# Shaping a minibinder against a TetR/AcrR regulator

The target is a TetR/AcrR family transcription regulator from Bacillota.

Target sequence: MKPKSLESKKKIINVALELMQHQGYEGMTVDDIIKAAKISVGTFYHYFNSKADILQEAYKTMDNYFEEYVVARLLAECSPIEQINKFFHHYALHTTSVGVENIRSIYSTNNSMFTKKRQMEVILENIIKDGQIKGEISTNMPAEEIRRYFFIVIRGLIFDWCVQGGSYSLEEEIDKFVKIQIRAFKPNSC

Starting binder: MSELQKLEKRLKELISPEEAKKIEENEKLADELARFIFRYVSGMGDSEDDIKEFVEDLKKRIS

Backbone model:
Amino acid sequence: MKPKSLESKKKIINVALELMQHQGYEGMTVDDIIKAAKISVGTFYHYFNSKADILQEAYKTMDNYFEEYVVARLLAECSPIEQINKFFHHYALHTTSVGVENIRSIYSTNNSMFTKKRQMEVILENIIKDGQIKGEISTNMPAEEIRRYFFIVIRGLIFDWCVQGGSYSLEEEIDKFVKIQIRAFKPNSC
Amino acid sequence: MSELQKLEKRLKELISPEEAKKIEENEKLADELARFIFRYVSGMGDSEDDIKEFVEDLKKRIS
Repeated sequence: MKPKSLESKKKIINVALELMQHQGYEGMTVDDIIKAAKISVGTFYHYFNSKADILQEAYKTMDNYFEEYVVARLLAECSPIEQINKFFHHYALHTTSVGVENIRSIYSTNNSMFTKKRQMEVILENIIKDGQIKGEISTNMPAEEIRRYFFIVIRGLIFDWCVQGGSYSLEEEIDKFVKIQIRAFKPNSC
Repeated sequence: MSELQKLEKRLKELISPEEAKKIEENEKLADELARFIFRYVSGMGDSEDDIKEFVEDLKKRIS
């Protein structure tokens, strides 16, 4: 059976995210979702094969947001360095908008988010490549490796933020650490 | 039409170009707008009433 509407699918995702905030990913069941969303088992399986598909759709939404809004609207006319700063600023805004409990659950769950390269990582990699071409970012290290180091540090910071219960401004801390990392990758950095 | 394109069309109906410029020039308001857009395209509970309330709040803060 074909999906009835995108709005119905989005509502199921939203209900699941709210449940996960309170019960964690592993503690949330399909039965919990169908009861909270007031849908049938058949309706759930019309849209999703498993609760893991819900996480995949959430990641896709974030990637689409970064392509369609962040890249296309906000990074236009920015230098590569400005683009990196804004990229991670909006990554932080997204993370806090999802909520610390949901992020904690995502970070504690073994899922494909951490095992394969996402489109948003490709976007950052291309920004870095452009910066290398324009002479704003060092060519001593491949863009792929620079992108990897950025995400290792940022994901570590998000992990700490989760451990601290979201008690400090993730946006401010990410902005600070990104500026520090950028210095390490500027040309003629000895 | 993407969810982002639908929202952008609606926001342009509710926010003048001059008001949009004032919002974009205020870092805090620009961040709040970016958060709202993300929540909307993610399906995190945004109705037509939510859009109107959000826009009215923004307009008060730039006036």

All structures and binding outcomes here are computed predictions, and none was measured in an experiment.

## The first and third helices

The first mutant, p.Glu3Asp/p.Leu4Ser/p.Val41Glu, was predicted to be highly damaging against the starting design, which served as the template (the best design so far). Binder Leu4 had rested against target Glu68 and Tyr69, while binder Glu3 and Val41 only grazed the target. The mutant could not be placed reliably, perhaps because two hydrophobic side chains had turned polar.

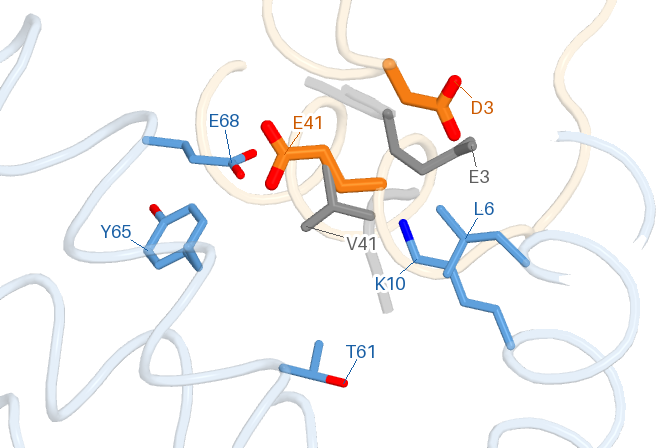
The p.Val41Glu and p.Glu3Asp swaps near target Leu6, Lys10 and Tyr65, with old side chains gray, new ones orange and target residues blue. These views use one predicted model apiece and draw its polar contacts as dashes; a bond that most other predictions lack is treated as absent in the text.

With p.Ala34Leu/p.Phe38Gly, the modelled interaction got much weaker. On the binder's third helix, Phe38 had nestled against target Tyr65, His94, Ser97 and Val98, and Ala34 had brushed Tyr65, Tyr69, His90 and Leu93. No dependable complex emerged. Glycine removes the whole ring and destabilizes helices, and leucine may have crowded its neighbors.

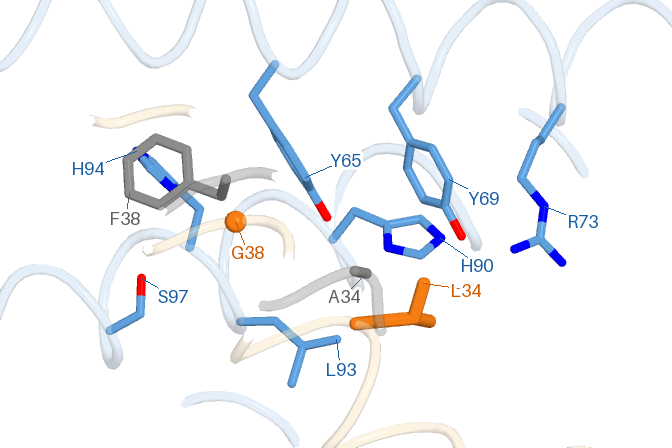
The p.Ala34Leu and p.Phe38Gly swaps among target Tyr65, Tyr69, Leu93 and His94.

The combination p.Glu8Ile/p.Asp31Glu/p.Val41Thr was predicted to diminish binding sharply. In the template, binder Glu8 formed a salt bridge with target Arg73, and binder Asp31 hydrogen-bonded to target His89 while lying against Leu93. Isoleucine cannot pair with a charge, and the longer glutamate might misplace the hydrogen bond, but the mutant's position was too uncertain to confirm either idea.

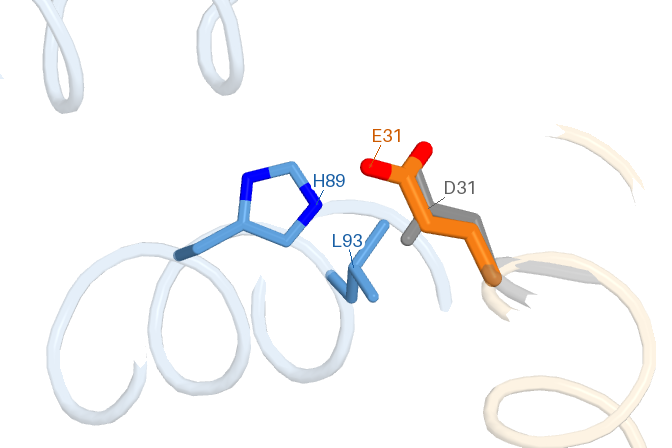
The p.Asp31Glu swap beside target His89 and Leu93, overlaid on the template's pose.

## The amino terminus and its neighbors

A severe drop in predicted binding followed p.Ser2His/p.Leu4Arg/p.Gly43Lys. Binder Ser2 had skimmed target Glu68, and Gly43, in a binder loop, had skimmed target Lys10 and Asn14. The mutant found no convincing placement. Lys43 may have been repelled by target Lys10, or Arg4 may have been a poor substitute for leucine against target Tyr69.

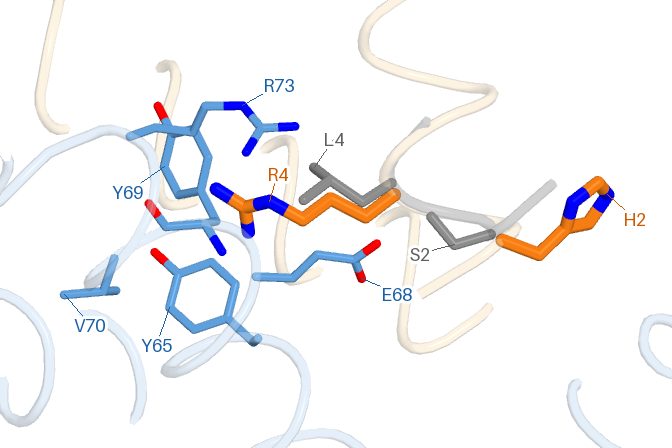
The p.Leu4Arg and p.Ser2His swaps near target Glu68, Tyr69 and Arg73, overlaid on the template's pose.

The modelled interaction got weaker with p.Glu3Arg/p.Met44Glu. Binder Arg3 gained a salt bridge with target Glu7, but also brought its positive charge close to target Lys10. Binder Met44 had lightly touched target Asn14, Leu17 and Ser97, whereas glutamate reached only Asn14. Repulsion or lost hydrophobic contact could have outweighed the new bridge.

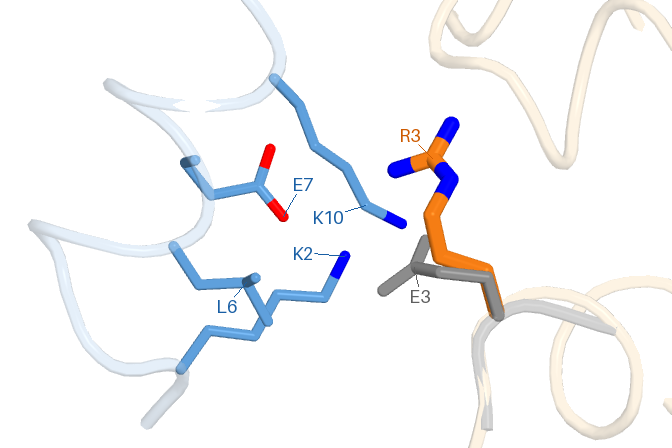
The p.Glu3Arg swap near target Leu6, Glu7 and Lys10.

The pair p.Ser2Asp/p.Glu3Lys was predicted to be damaging. Binder Ser2 had made glancing contact with target Glu68, as had binder Glu3 with target Leu6 and Lys10, and neither replacement kept a consistent partner. Each swap put a charge near a like charge on the target, which may explain the separation.

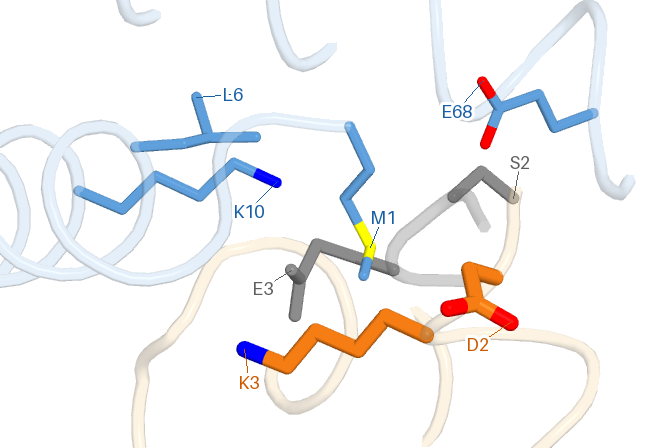
The p.Ser2Asp and p.Glu3Lys swaps near target Leu6, Lys10 and Glu68.

## Around target Tyr65 and Tyr69

For p.Glu8Asp/p.Leu33Pro/p.Ala34Gly, predicted binding fell steeply. Binder Leu33 and Ala34 had both lain at the edge of target Tyr69, and the mutant had no trustworthy bound arrangement. Proline followed by glycine could well disrupt the third helix, while the shorter Asp8 might struggle to reach target Arg73.

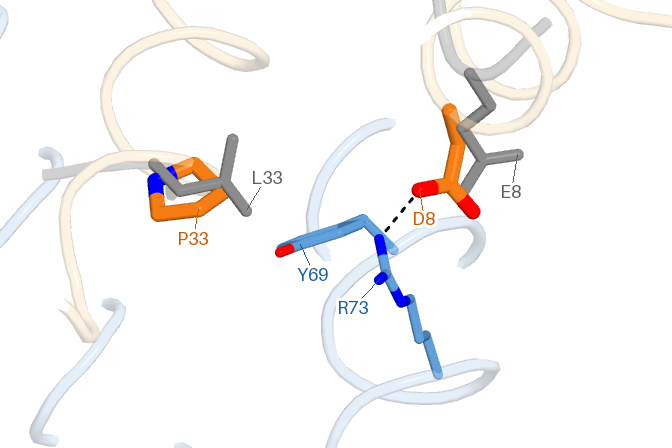
The p.Glu8Asp and p.Leu33Pro swaps beside target Tyr69 and Arg73.

The mutant p.Glu24Met/p.Phe38Tyr/p.Val41Met was predicted to boost binding and became the template. Binder Tyr38 kept a ring against target Tyr65 and His94 and added a hydrogen bond to His94, though the packing with Ser97 and Val98 was lost. Where binder Val41 had only grazed target Lys10, Thr61 and Tyr65, the longer methionine settled against Asn64, Tyr65 and Glu68, with a backbone hydrogen bond to Lys10. Binder Met24 brushed target Tyr69 and Leu74, where glutamate had no regular partner. Any of the three swaps could have contributed.

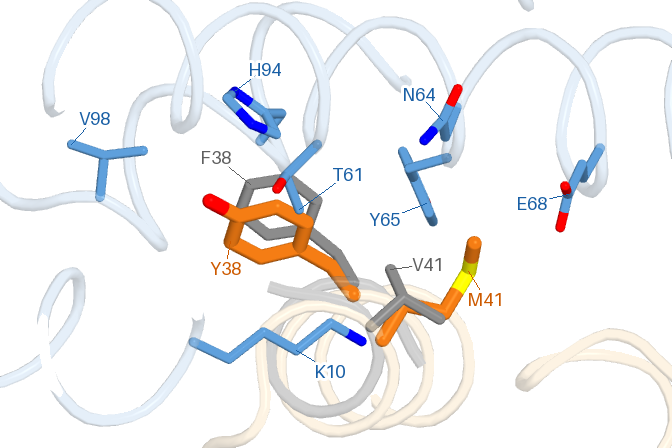
The p.Phe38Tyr and p.Val41Met swaps among target Lys10, Asn64, Tyr65 and His94.

Against this template, p.Glu3Asp/p.Glu8Lys/p.Arg39Thr was predicted to be very damaging, leaving the binder's location unresolved. Binder Arg39 had no lasting target contact, and Glu3 only marginal ones. The charge reversal at binder position 8 is the likeliest cause, since it replaced the salt-bridge partner of target Arg73 with another positive side chain.

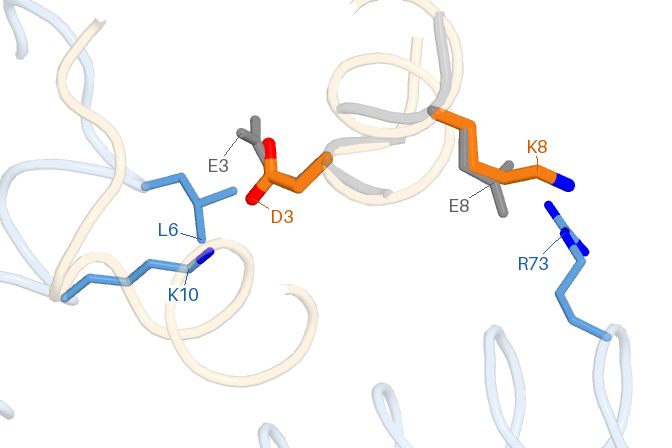
The p.Glu8Lys and p.Glu3Asp swaps near target Arg73, Leu6 and Lys10, overlaid on the template's pose.

The swaps p.Glu27Ser/p.Ala34Ile/p.Gly43Ser made the modelled interaction far weaker. Binder Glu27 had sat near the like-charged target Asp175, so serine might have offered relief, yet no credible complex formed. Branched isoleucine may have been too bulky for alanine's place by target Tyr65 and Tyr69, or the binder loop may have depended on glycine's flexibility.

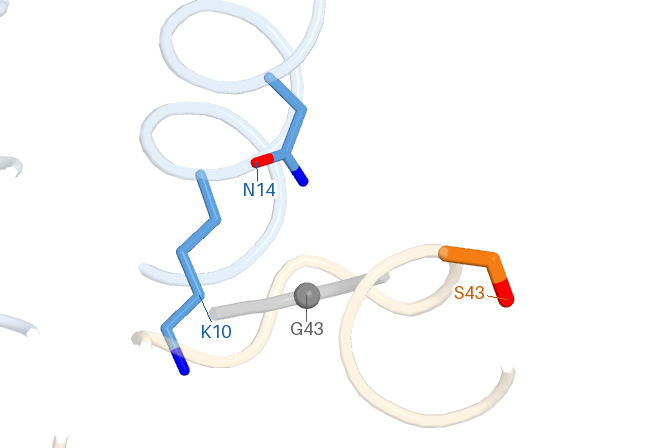
The p.Gly43Ser swap beside target Lys10 and Asn14, overlaid on the template's pose.

Binding was predicted to diminish greatly with p.Glu8Trp/p.Ile37Val. Binder Ile37 had leaned on target Tyr65 and Tyr69, and valine offers similar chemistry with one carbon fewer. Tryptophan was the more drastic change, putting a large neutral ring in place of the charge paired with target Arg73. The mutant's placement was too doubtful to reveal new contacts.

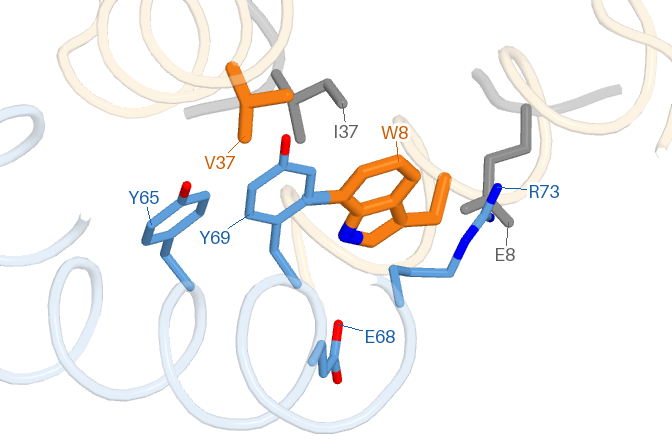
The p.Ile37Val and p.Glu8Trp swaps near target Tyr65, Tyr69 and Arg73.

## The third helix and the loop beyond it

The double swap p.Arg35Ile/p.Met44Ile was predicted to be advantageous and was carried forward. Binder Arg35 gave up a hydrogen bond to target Thr96 and a salt bridge with Glu171, and isoleucine instead fitted against target Leu93 and Ser97. Binder Ile44 lay against target Asn14, as methionine had in the template, and binder Ala34 gained a backbone hydrogen bond to target Tyr65. Hydrophobic contact with Leu93 may have been worth more than the polar links, although the two swaps were not tested separately.

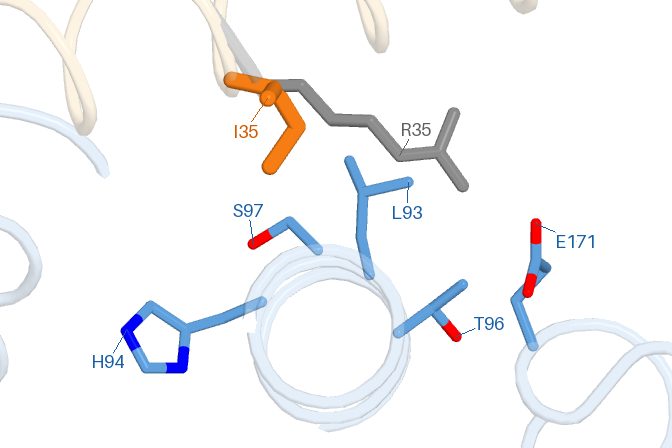
The p.Arg35Ile swap among target Leu93, Thr96, Ser97 and Glu171.

With p.Ser42Ala/p.Ile62Val, the modelled interaction weakened. Binder Ala42 preserved serine's backbone hydrogen bond to target Asn14, and neither residue at position 62, on the binder's fourth helix, engaged the target consistently. The contacts do not explain this loss.

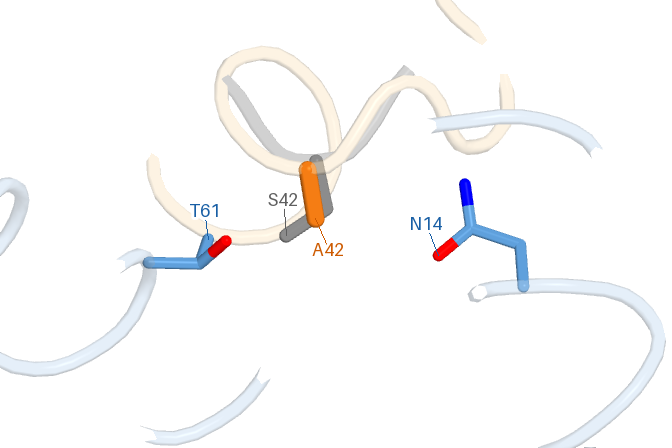
The p.Ser42Ala swap near target Asn14 and Thr61.

The modelled interaction grew stronger with p.Ile23Val/p.Ile37Val, which became the next template. Binder Val37 still sat against target Tyr65 and Tyr69, and position 23, on the binder's second helix, stayed clear of the target, so the contacts leave the gain unexplained. Valine's acceptability at position 37 here suggests that Trp8 drove the earlier loss, though the template had changed in between.

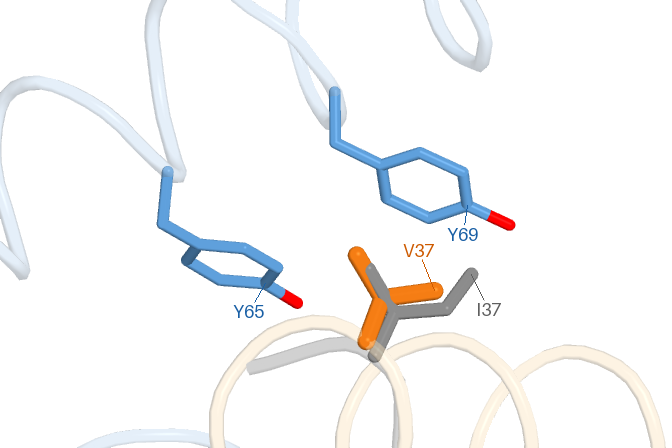
The p.Ile37Val swap against target Tyr65 and Tyr69.

## Around the target histidines and Arg73

The mutant p.Asp31Arg/p.Ile35Glu was predicted to be severely damaging, and it could not be positioned with any certainty. Binder Asp31 had hydrogen-bonded to target His89, and both original residues had covered target Leu93. Arginine reversed the charge facing His89, while glutamate put a charge next to the leucine. Either could have unsettled this patch.

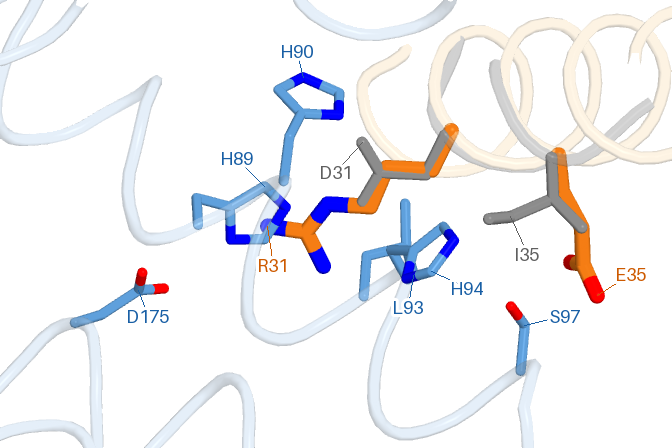
The p.Asp31Arg and p.Ile35Glu swaps near target His89, Leu93 and Ser97, overlaid on the template's pose.

Predicted binding dropped heavily with p.Glu3Asp/p.Glu8Asp/p.Asp46Phe, and no reliable complex was found. Binder Asp46, in a loop, had no persistent target partner, and Glu3 only skimmed target Leu6 and Lys10. Asp8 kept the charge that had paired with target Arg73, so reach may matter too, although the other swaps could be responsible.

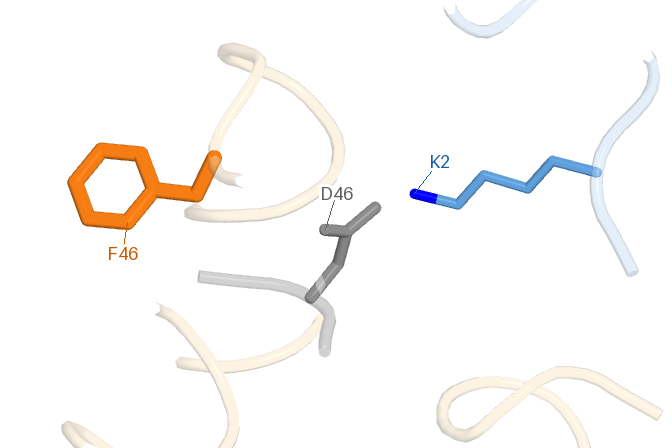
The p.Asp46Phe swap near target Lys2, overlaid on the template's pose.

The set p.Glu8Gln/p.Met24Leu/p.Tyr38Leu was predicted to diminish binding drastically. Glutamine matches the length of binder Glu8 but lacks its charge for target Arg73. Leucine at binder position 38 offers neither the ring that met target Tyr65 nor a hydrogen bond for His94, while binder Met24 had only light contacts at stake. With the mutant's placement unresolved, these effects could not be separated.

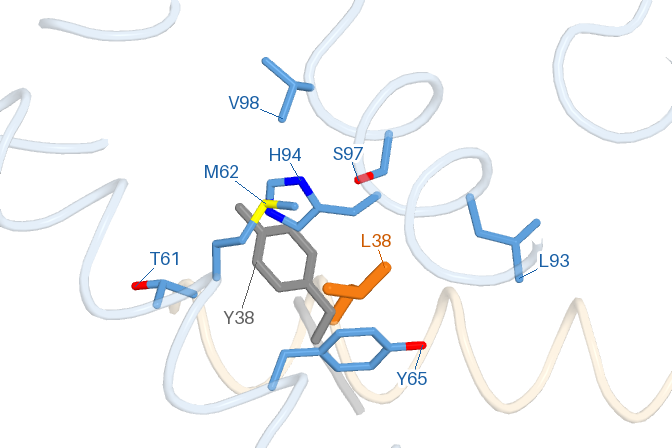
The p.Tyr38Leu swap among target Tyr65, Leu93, His94 and Val98.

## What the predictions favor

The best design carried p.Ile23Val/p.Glu24Met/p.Arg35Ile/p.Ile37Val/p.Phe38Tyr/p.Val41Met/p.Met44Ile. Its modelled interaction was much stronger than that of the starting design, and its interface was predicted with confidence.

Final binder: MSELQKLEKRLKELISPEEAKKVMENEKLADELAIFVYRYMSGIGDSEDDIKEFVEDLKKRIS

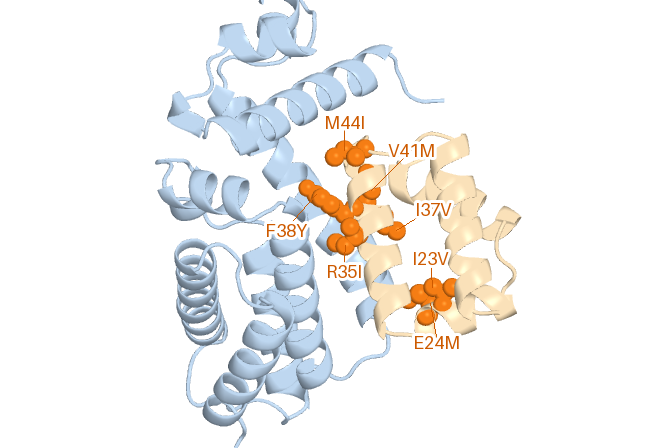
The final complex, with the target pale blue, the binder pale orange and side chains that differ from the start as orange spheres.

The predictions favor a binder whose third helix covers target Tyr65, Tyr69, Leu93 and His94 with mostly hydrophobic side chains. That means a small Ala34, a nonpolar Ile35, a compact branched Val37, an aromatic Tyr38 that can hydrogen-bond to His94, and a long Met41 reaching Asn64 and Tyr65.

Around this core, they favor keeping binder Leu4 against target Glu68 and Tyr69, binder Glu8 paired with target Arg73, and binder Asp31 bonded to target His89. Binder Ser42 and Ile44 meet target Asn14, through a backbone hydrogen bond and packing respectively.

Every mutant that replaced binder Leu4, Glu8, Asp31, Ala34 or Gly43 fared much worse in the predictions, though always alongside other swaps, so these lessons remain inferences. They also argue against proline or glycine within the third helix, losing the ring at binder position 38, and placing positive charges near target Lys10 or Arg73.